# Fitting an antibody to a helix and strand on a deaminase domain

This site posed a problem of mixed chemistry: hydrophobic side chains on a helix and a neighbouring strand lay among charged groups that are costly to bury without partners. The target was a CMP/dCMP-type deaminase domain-containing protein from a Caulobacteraceae bacterium, and the binder was an antibody Fv. All structures and binding effects here were computed, not measured.

Target sequence: MNFNKIIEVTYALINKHNADLRCRHFSFILDRNRIISIGMNSLKTHPMNLKYNYINKNKEKISDIVGTHAELNAVIKLGEEDCSKLTLVNTRINRNNLLDHSAPCSGCSDMIHQLNFKNVYFSNIKGGFDKFDLTNS

Starting design: VH: EVQLVESGGVVVQPGGSLRLSCAASGFTERPLNTSWVRQAPGKGLEWVSLIYTYTGSIYYADSVKGRFTISRDNSKNSLYLQMSSLRAEDTALYYCASEYFKIGRGYNYFMDVWGKGTTVTVSS VL: DIQMTQSPSSLSASVGDRVTITCQASQVVDDVLNWYQQKPGKAPKLLIYDADNLQTGVPSRFSGSGSGTDFTFTISSLQPEDIATYYCQQSLEPPLTFGPGTKVDIK

Folding the sequences together gives this model.
């Protein structure tokens, strides 16, 4: 799967991102080859954060999540509860305007499994993409 | 509305060089990618080259690889095609064509906006 | 490289006729195939993208179908303004190969 257009759309949207330049995350929901939803991380906290299990590095549930991750924002815009035919692709642009690591966090991993996404990919520090292992929830 | 205007097409001798330009006008966001497409007299469309706007990734048709160079100046919203070692078979109307992002489209290639073309004639 | 063929190379039909054009790719391109219209003396115009999706502002008499290697373009009721050459294009990967074109005329 060629993600060159996903990278181009990420850069085209970068000026519409209100977050700190260091924390510019994007999530794309694809139906086959079509981009049907795009989420960007935001400072506003959404009530749907409470639906998913955000866990700190000590495996403790985080009950006071601040802001909204790009993945959740993409799902909210989509409005679907079953994503079994859909692919999620994450990107991140760092402060040097380079593609950077964007693997889903614990809460977004929980969401991915609850919504049954078919495939998940995320950008890496080498300018490419890795496939998220859906079997290790 | 976006308009693309090609320029620089002239009559040139075989082995010669020529630079084509494509300028975008109108209030628009930048395109995702822009291509050169050519059409020889009485013939069909032939894709020549593509450049991505932000990453700068470049692709060429085998027929022009090593002889043509595509480039883009994002500050001027302009696309260029530097042609060298020109041959009679390069005689064509050269179009530039751009893809603009729209939600609900695939992540493959589209050519939404086309210019009117500029004519290159390679003749001794 | 992916080679594209079209059939027929030209056709003439009466106003109101159904017109069918076929396109074949030398390799599987899934549904990543576009159709363009080029009227005489004009630049090409995108009509159909990804095999069967109608571009905004294109009349509903135009349609496309197919997947894999075999694709069909249909004009359900030919109109005088549809006189043009029609091209398929695979857009899965560069080189973005066009078919040779089909010239459509009115009898």
């Amino acid at each position: 799967m060629n993600f060159n257009k996903i990278i181009e759309v990420t850069y085209a949207l970068i000026n519409k991102h209100n977050a700190d330049l260091r924390c510019r995350h994007f999530s794309f929901i694809l139906d086959r080859n079509r981009i049907i939803s795009i989420g960007m991380n935001s400072l506003k906290t959404h009530p749907m954060n409470l639906k998913y299990n955000y866990i700190n590095k000590n495996k403790e549930k985080i009950s006071d999540i601040v802001g909204t991750h790009a993945e959740l924002n993409a799902v909210i815009k989509l409005g679907e509860e079953d994503c079994s035919k859909l692919t999620l692709v994450n990107t991140r642009i760092n402060r040097n305007n380079l593609l950077d690591h964007s693997a889903p966090c614990s809460g977004c991993s929980d969401m991915i499994h609850q919504l049954n996404f078919k495939n998940v990919y995320f950008s890496n520090i080498k300018g490419g993409f890795d496939k998220f292992d859906l079997t290790n929830s | 509305e976006v308009q693309l205007v090609e320029s620089g097409g002239v009559v040139v001798q075989p082995g010669g060089s020529l630079r084509l330009s494509c300028a975008a006008s109108g209030f628009t966001e930048r395109p995702l990618n822009t291509s050169w497409v050519r059409q020889a007299p009485g013939k069909g469309l032939e894709w020549v080259s593509l450049i991505y706007t932000y990453t700068g990734s470049i692709y060429y048709a085998d027929s022009v690889k090593g002889r043509f160079t595509i480039s883009r100046d994002n500050s001027k919203n302009s696309l260029y095609l530097q042609m060298s070692s020109l041959r009679a078979e390069d005689t064509a109307l050269y179009y530039c064509a751009s893809e603009y992002f729209k939600i609900g489209r695939g992540y493959n290639y589209f050519m939404d906006v086309w210019g009117k073309g500029t004519t290159v004639t390679v003749s001794s | 490289d992916i080679q594209m063929t079209q059939s027929p190379s030209s056709l003439s039909a009466s106003v109101g006729d159904r017109v069918t054009i076929t396109c074949q790719a030398s390799q599987v391109v899934d549904d990543v195939l576009n159709w363009y219209q080029q009227k005489p003396g004009k630049a090409p115009k995108l009509l159909i993208y990804d095999a069967d999706n109608l571009q905004t502002g294109v009349p509903s008499r135009f349609s496309g179908s197919g997947s894999g290697t075999d694709f069909t373009f249909t004009i359900s009721s030919l109109q005088p303004e549809d006189i043009a050459t029609y091209y398929c294009q695979q857009s899965l990967e560069p080189p973005l190969t066009f078919g040779p074109g089909t010239k459509v005329d009115i009898k």

Numbering runs sequentially along each chain. Initially, CDR-H1 and CDR-H2 met the target helix around E8, CDR-H3 reached the strand from I35 to I38, and CDR-L2 engaged target R34. Each step built on the working design, the best so far.

## Step 1: heavy-chain L to F at position 32 and T to Y at 55; light-chain D to W at 50

In silico, affinity declined sharply relative to the working design. Heavy-chain L32 had rested against target K5, E8 and V9, heavy-chain T55 had hydrogen-bonded to E8, and light-chain D50 had paired with target R34. Three aromatics may have crowded the interface while removing polar partners, but no reliable pose emerged to check this.

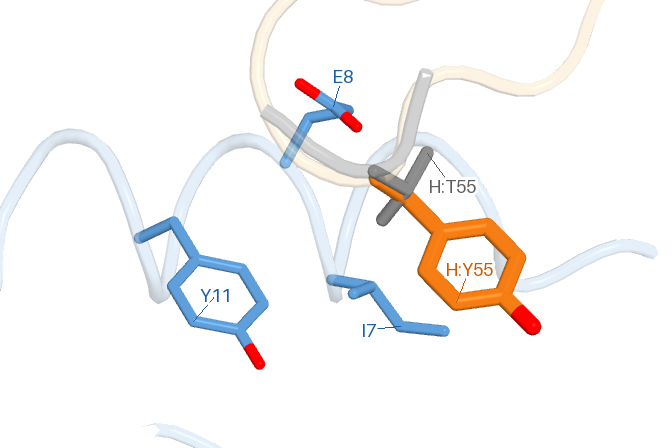
Heavy-chain T to Y at position 55, laid onto the earlier pose, with the old side chain gray, the new orange and target I7, E8 and Y11 blue. Dashes in these pictures mark polar contacts in a single prediction; the description keeps to bonds found in a majority of the models.

## Step 2: heavy-chain E to P at position 99 and G to P at 104; light-chain D to G at 31

The predicted grip loosened. The pose changed, and CDR-H3 lost both the E99 salt bridge to target K5 and the G104 backbone bond to target I35. Proline lacks a charge and an amide hydrogen, and probably reshaped the loop. Light-chain position 31 remained peripheral.

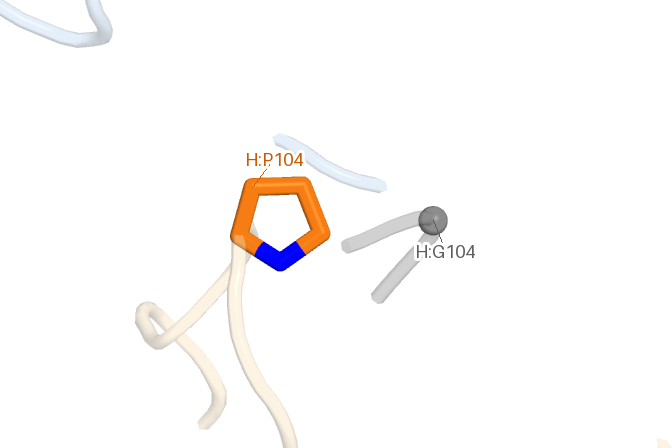
Heavy-chain G to P at position 104, with the old binder laid onto the new pose.

## Step 3: heavy-chain E to S at position 29, L to T at 32 and I to S at 103; light-chain N to D at 53

These swaps were computed to be strongly affinity-reducing, and the variant could not be placed confidently. Heavy-chain E29 had paired with target K16, while heavy-chain L32 and I103 had covered helix and strand. Small polar replacements plausibly sacrificed that pairing and burial. Light-chain N53 had hydrogen-bonded to target R34.

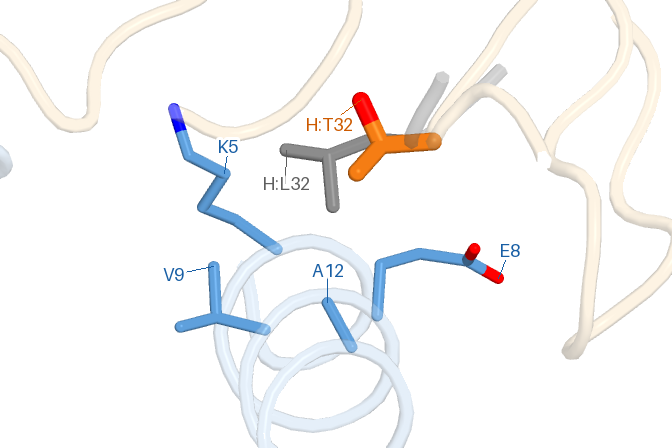
Heavy-chain L to T at position 32, beside target K5, E8, V9 and A12.

## Step 4: heavy-chain Y to L at position 52, G to F at 104 and Y to N at 107

Modelled affinity fell below that of the working design. In CDR-H3, F104 exchanged a backbone bond for packing against target V9, L13 and I38, apparently displacing heavy-chain F101 from V9 and I38. Heavy-chain N107 kept the backbone bond to target N33 but little of tyrosine's broad packing, and CDR-H2 L52 no longer reached target N4.

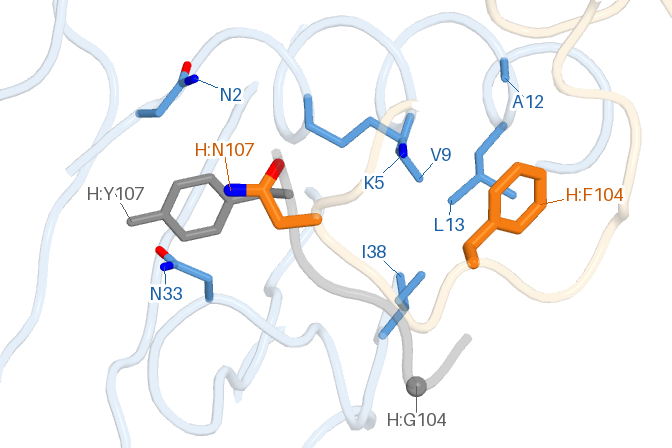
Heavy-chain Y to N at position 107 and G to F at 104, with target K5, V9, L13, N33 and I38.

## Step 5: heavy-chain I to W at position 103; light-chain D to E at 31 and Y to R at 49

The modelled grip tightened, and all three swaps entered the working design. The pose shifted: heavy-chain I103 had lain along the strand, whereas W103 covered target L13, K16 and M40, a surface suited to a broad ring. Heavy-chain F110 settled against target K5, V9 and I35. Light-chain E31, longer than aspartate, reached target R32 and the N33 backbone.

Together these gains seemingly outweighed two lost backbone bonds to target I35 and the like charge that light-chain framework R49 brought near target K5.

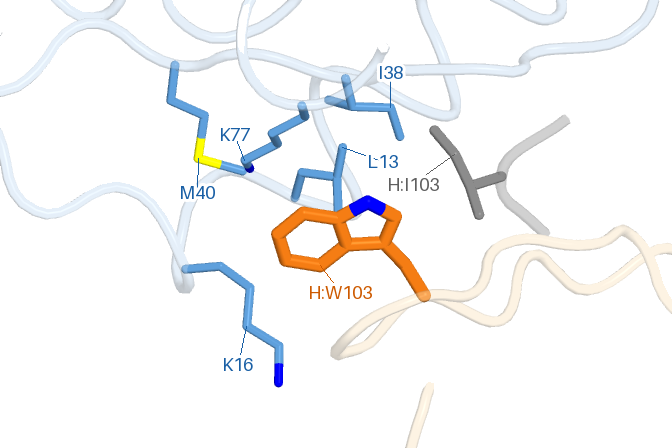
Heavy-chain I to W at position 103, with the old binder laid onto the new pose, near target L13, K16, I38 and M40.

## Step 6: heavy-chain Y to F at position 52 and F to L at 110; light-chain N to F at 53 and S to D at 91

The prediction marked this set as affinity-reducing. Heavy-chain L110 kept target K5 but lost V9 and I35, and heavy-chain T53 lost its bond to target E8; heavy-chain F52 packed as before. Light-chain D91 gained a salt bridge to target K5 and light-chain F53 leaned on target R34, apparently too little compensation.

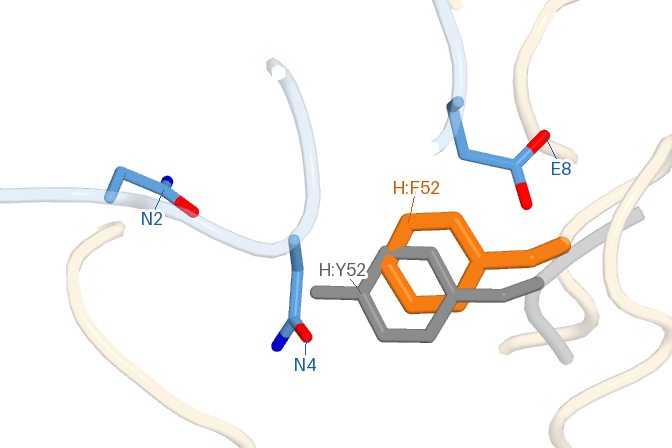
Heavy-chain Y to F at position 52, beside target N2, N4 and E8.

## Step 7: heavy-chain Y to F at position 59; light-chain D to E at 30 and D to R at 52

Computed affinity declined. Reversing the charge of CDR-L2 D52 removed its salt bridge, by then with target R32, and CDR-L1 E30 lost aspartate's bond to the target M1 backbone. These losses probably mattered more than heavy-chain Y59, which had only grazed target N4.

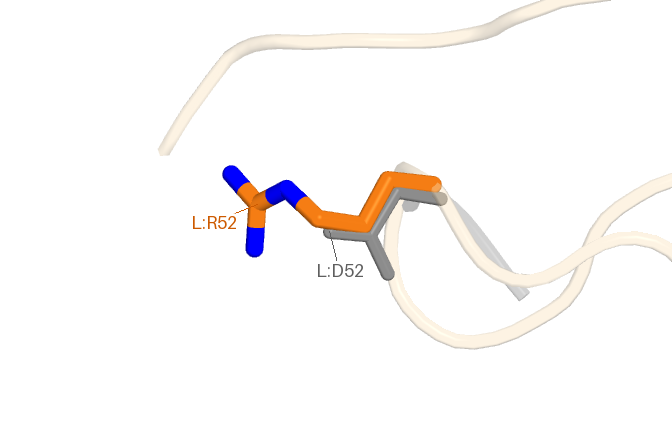
Light-chain D to R at position 52, with the old binder laid onto the new pose.

## Step 8: heavy-chain Y to L at position 52, T to V at 53 and W to I at 103

The predicted grip loosened greatly, leaving no trustworthy pose. Heavy-chain Y52 and T53 had both engaged target E8, and heavy-chain W103 had covered target L13, K16 and M40. Isoleucine had supported a pose in the starting design, so disturbing both patches together seemed a likelier cause than that reversion alone.

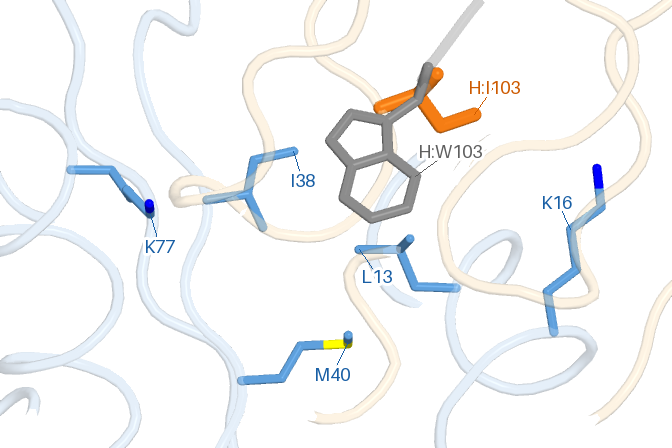
Heavy-chain W to I at position 103, near target L13, K16, I38 and M40.

## Step 9: heavy-chain S to K at position 57, R to G at 105 and N to I at 108; light-chain S to M at 91

In silico, affinity improved, and all four swaps were carried forward. CDR-H3 N108 had merely brushed target I35, but I108 lay along I35, I36, S37 and I38, matching a largely aliphatic strand. CDR-H2 K57 hydrogen-bonded to target N4, which serine had not reached. Heavy-chain position 105 made no lasting contact either way, and light-chain M91 lost a backbone bond to target N2. The strand packing was a plausible contributor, though no variant isolated it.

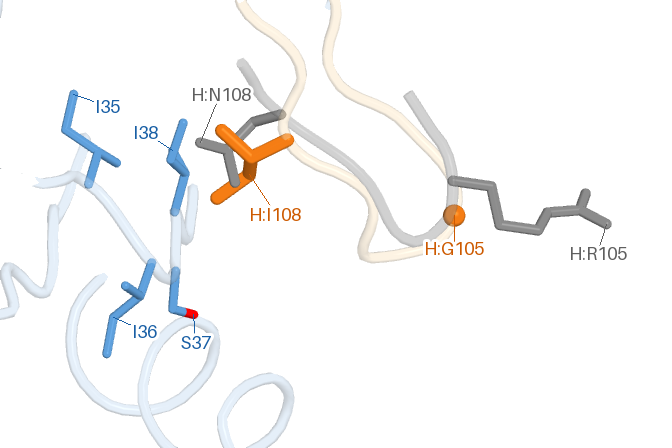
Heavy-chain N to I at position 108 and R to G at 105, with target I35 through I38.

## Step 10: heavy-chain T to S at position 34 and Y to F at 52; light-chain L to Y at 96

The calculation rated these swaps roughly affinity-neutral, and they were not kept. Heavy-chain F52 preserved the packing against target N4 and E8, suggesting that the hydroxyl was dispensable. CDR-H1 position 34 stayed off the target, and CDR-L3 Y96 only skimmed N4.

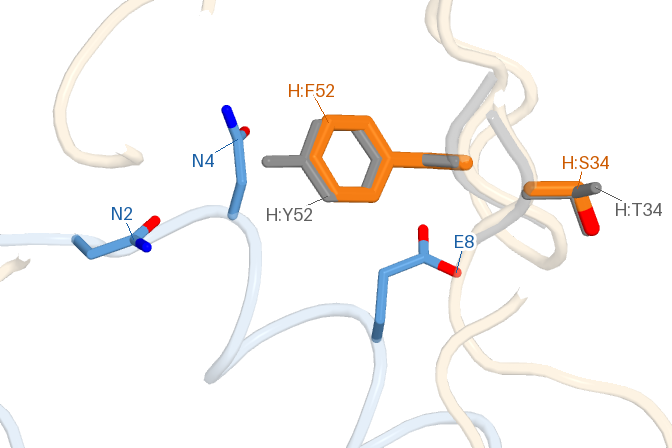
Heavy-chain Y to F at position 52 and T to S at 34, with target N2, N4 and E8.

## Step 11: heavy-chain E to Q at position 29, I to T at 108 and F to Y at 110

The modelled grip slackened markedly. In a shifted pose, heavy-chain T108 left the strand for backbone bonds with target K5 and N33, while heavy-chain Y110 lost target V9 and scarcely met K5. Hydroxyls seemed ill suited to these hydrophobic contacts, despite new contacts elsewhere. Heavy-chain position 29 was already disengaged.

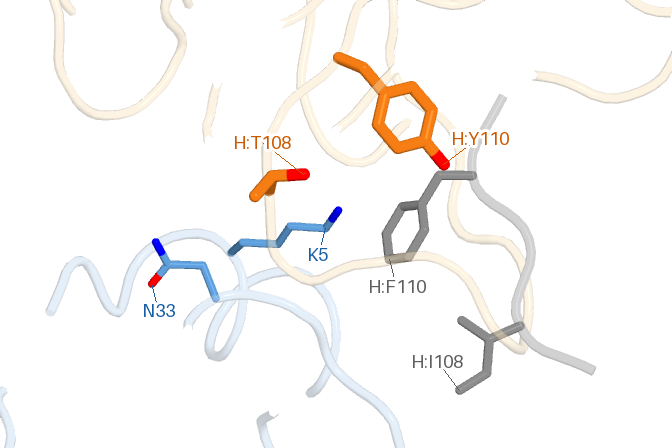
Heavy-chain I to T at position 108 and F to Y at 110, with the old binder laid onto the new pose, near target K5 and N33.

## Step 12: heavy-chain Y to W at position 54 and Y to F at 59; light-chain D to G at 30 and D to K at 52

Predicted affinity dropped steeply. CDR-H2 W54 retained tyrosine's contacts with target E8, Y11 and A12, and heavy-chain F59 and light-chain G30 lost only marginal ones. However, light-chain K52 put positive charge beside target R32, heavy-chain F101 slid from target V9 and I38 to A12, and heavy-chain I108 lost target I36. Repulsion and poorer packing may both have contributed.

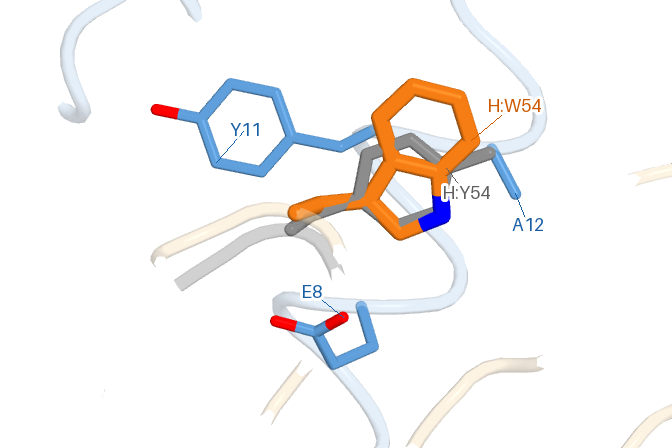
Heavy-chain Y to W at position 54, against target E8, Y11 and A12.

## Step 13: heavy-chain E to L at position 29, L to I at 32 and T to D at 55; light-chain L to I at 92

This combination was predicted to be severely affinity-reducing, with no dependable pose. Heavy-chain T55 had hydrogen-bonded to target E8, so aspartate would probably have set two carboxylates together. Heavy-chain I32 may also have fitted the helix less well than leucine. The other two positions had contributed little contact.

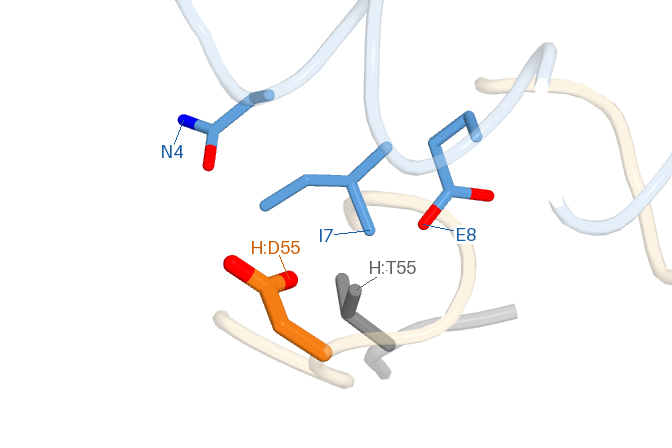
Heavy-chain T to D at position 55, laid onto the earlier pose, near target N4, I7 and E8.

## Step 14: heavy-chain Y to R at position 52, W to E at 103 and F to Y at 110

The computed grip weakened. Heavy-chain E103 formed a salt bridge with target K16 but surrendered tryptophan's packing on L13, I38 and M40, apparently a poor trade. Heavy-chain Y110 again missed target V9. Heavy-chain R52 still met target N4 and E8, although heavy-chain K57 lost its hydrogen bond.

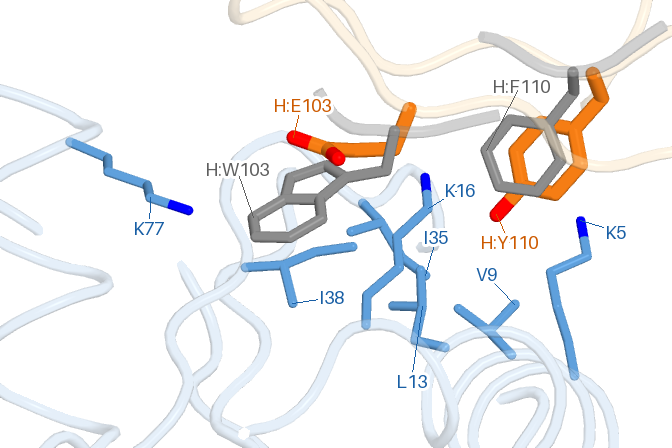
Heavy-chain W to E at position 103 and F to Y at 110, with target K5, V9, L13, K16 and I38.

## Step 15: heavy-chain L to F at position 32; light-chain E to H at 31, V to L at 32 and R to Q at 49

In silico, affinity fell far below that of the working design. Heavy-chain F32 and F101 both lost target V9, and F101 also lost I38, suggesting that the added ring disturbed neighbouring packing. Light-chain H31 gave up glutamate's hydrogen bonds to target N33, which light-chain L32 still touched. Removing the like charge near target K5 did not rescue the combination.

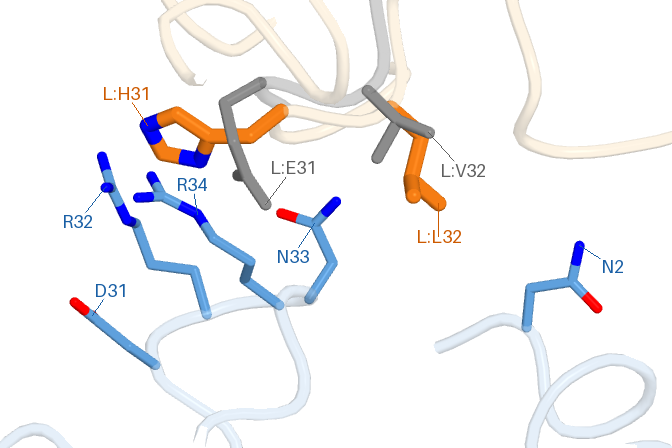
Light-chain E to H at position 31 and V to L at 32, beside target R32, N33 and R34.

## The final design and what the target wanted

The best design came from step 9 and included the swaps of step 5. It was predicted to bind far better than the start, with moderate confidence in its interface.

Final design: VH: EVQLVESGGVVVQPGGSLRLSCAASGFTERPLNTSWVRQAPGKGLEWVSLIYTYTGKIYYADSVKGRFTISRDNSKNSLYLQMSSLRAEDTALYYCASEYFKWGGGYIYFMDVWGKGTTVTVSS VL: DIQMTQSPSSLSASVGDRVTITCQASQVVDEVLNWYQQKPGKAPKLLIRDADNLQTGVPSRFSGSGSGTDFTFTISSLQPEDIATYYCQQMLEPPLTFGPGTKVDIK

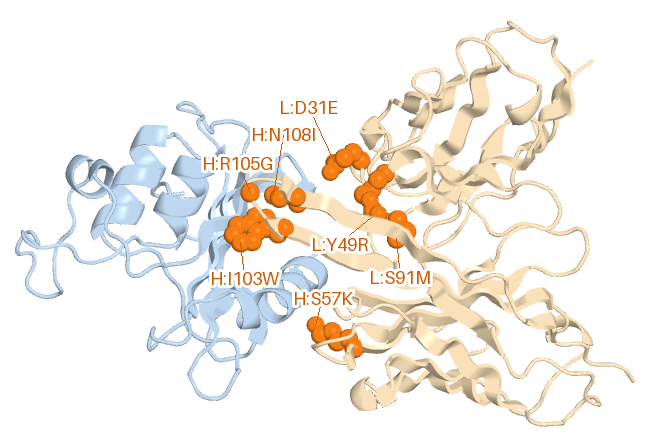
The final complex, with the target pale blue, the binder pale orange and side chains changed from the start as orange spheres.

Because swaps always came in groups, preferences at single positions remained inferences. The predictions favored a hydrophobic CDR-H3 spanning helix and strand: tryptophan at 103 over target L13, I38 and M40, isoleucine at 108 along target I35 to I38, and phenylalanines at 101 and 110 around target V9. Near target E8, they favored heavy-chain leucine at 32, aromatics at 52 and 54, and a small neutral hydrogen-bond donor at 55. Polar partners completed the interface: heavy-chain E99 for target K5, heavy-chain K57 for target N4, and light-chain E31 for target N33.

The predictions disfavored combinations that made the CDR-H3 anchors smaller or more polar, put prolines in that loop, enlarged heavy-chain position 32, or placed an acid beside target E8 or a base beside target R32. New salt bridges repeatedly failed to make up for lost hydrophobic packing in these models.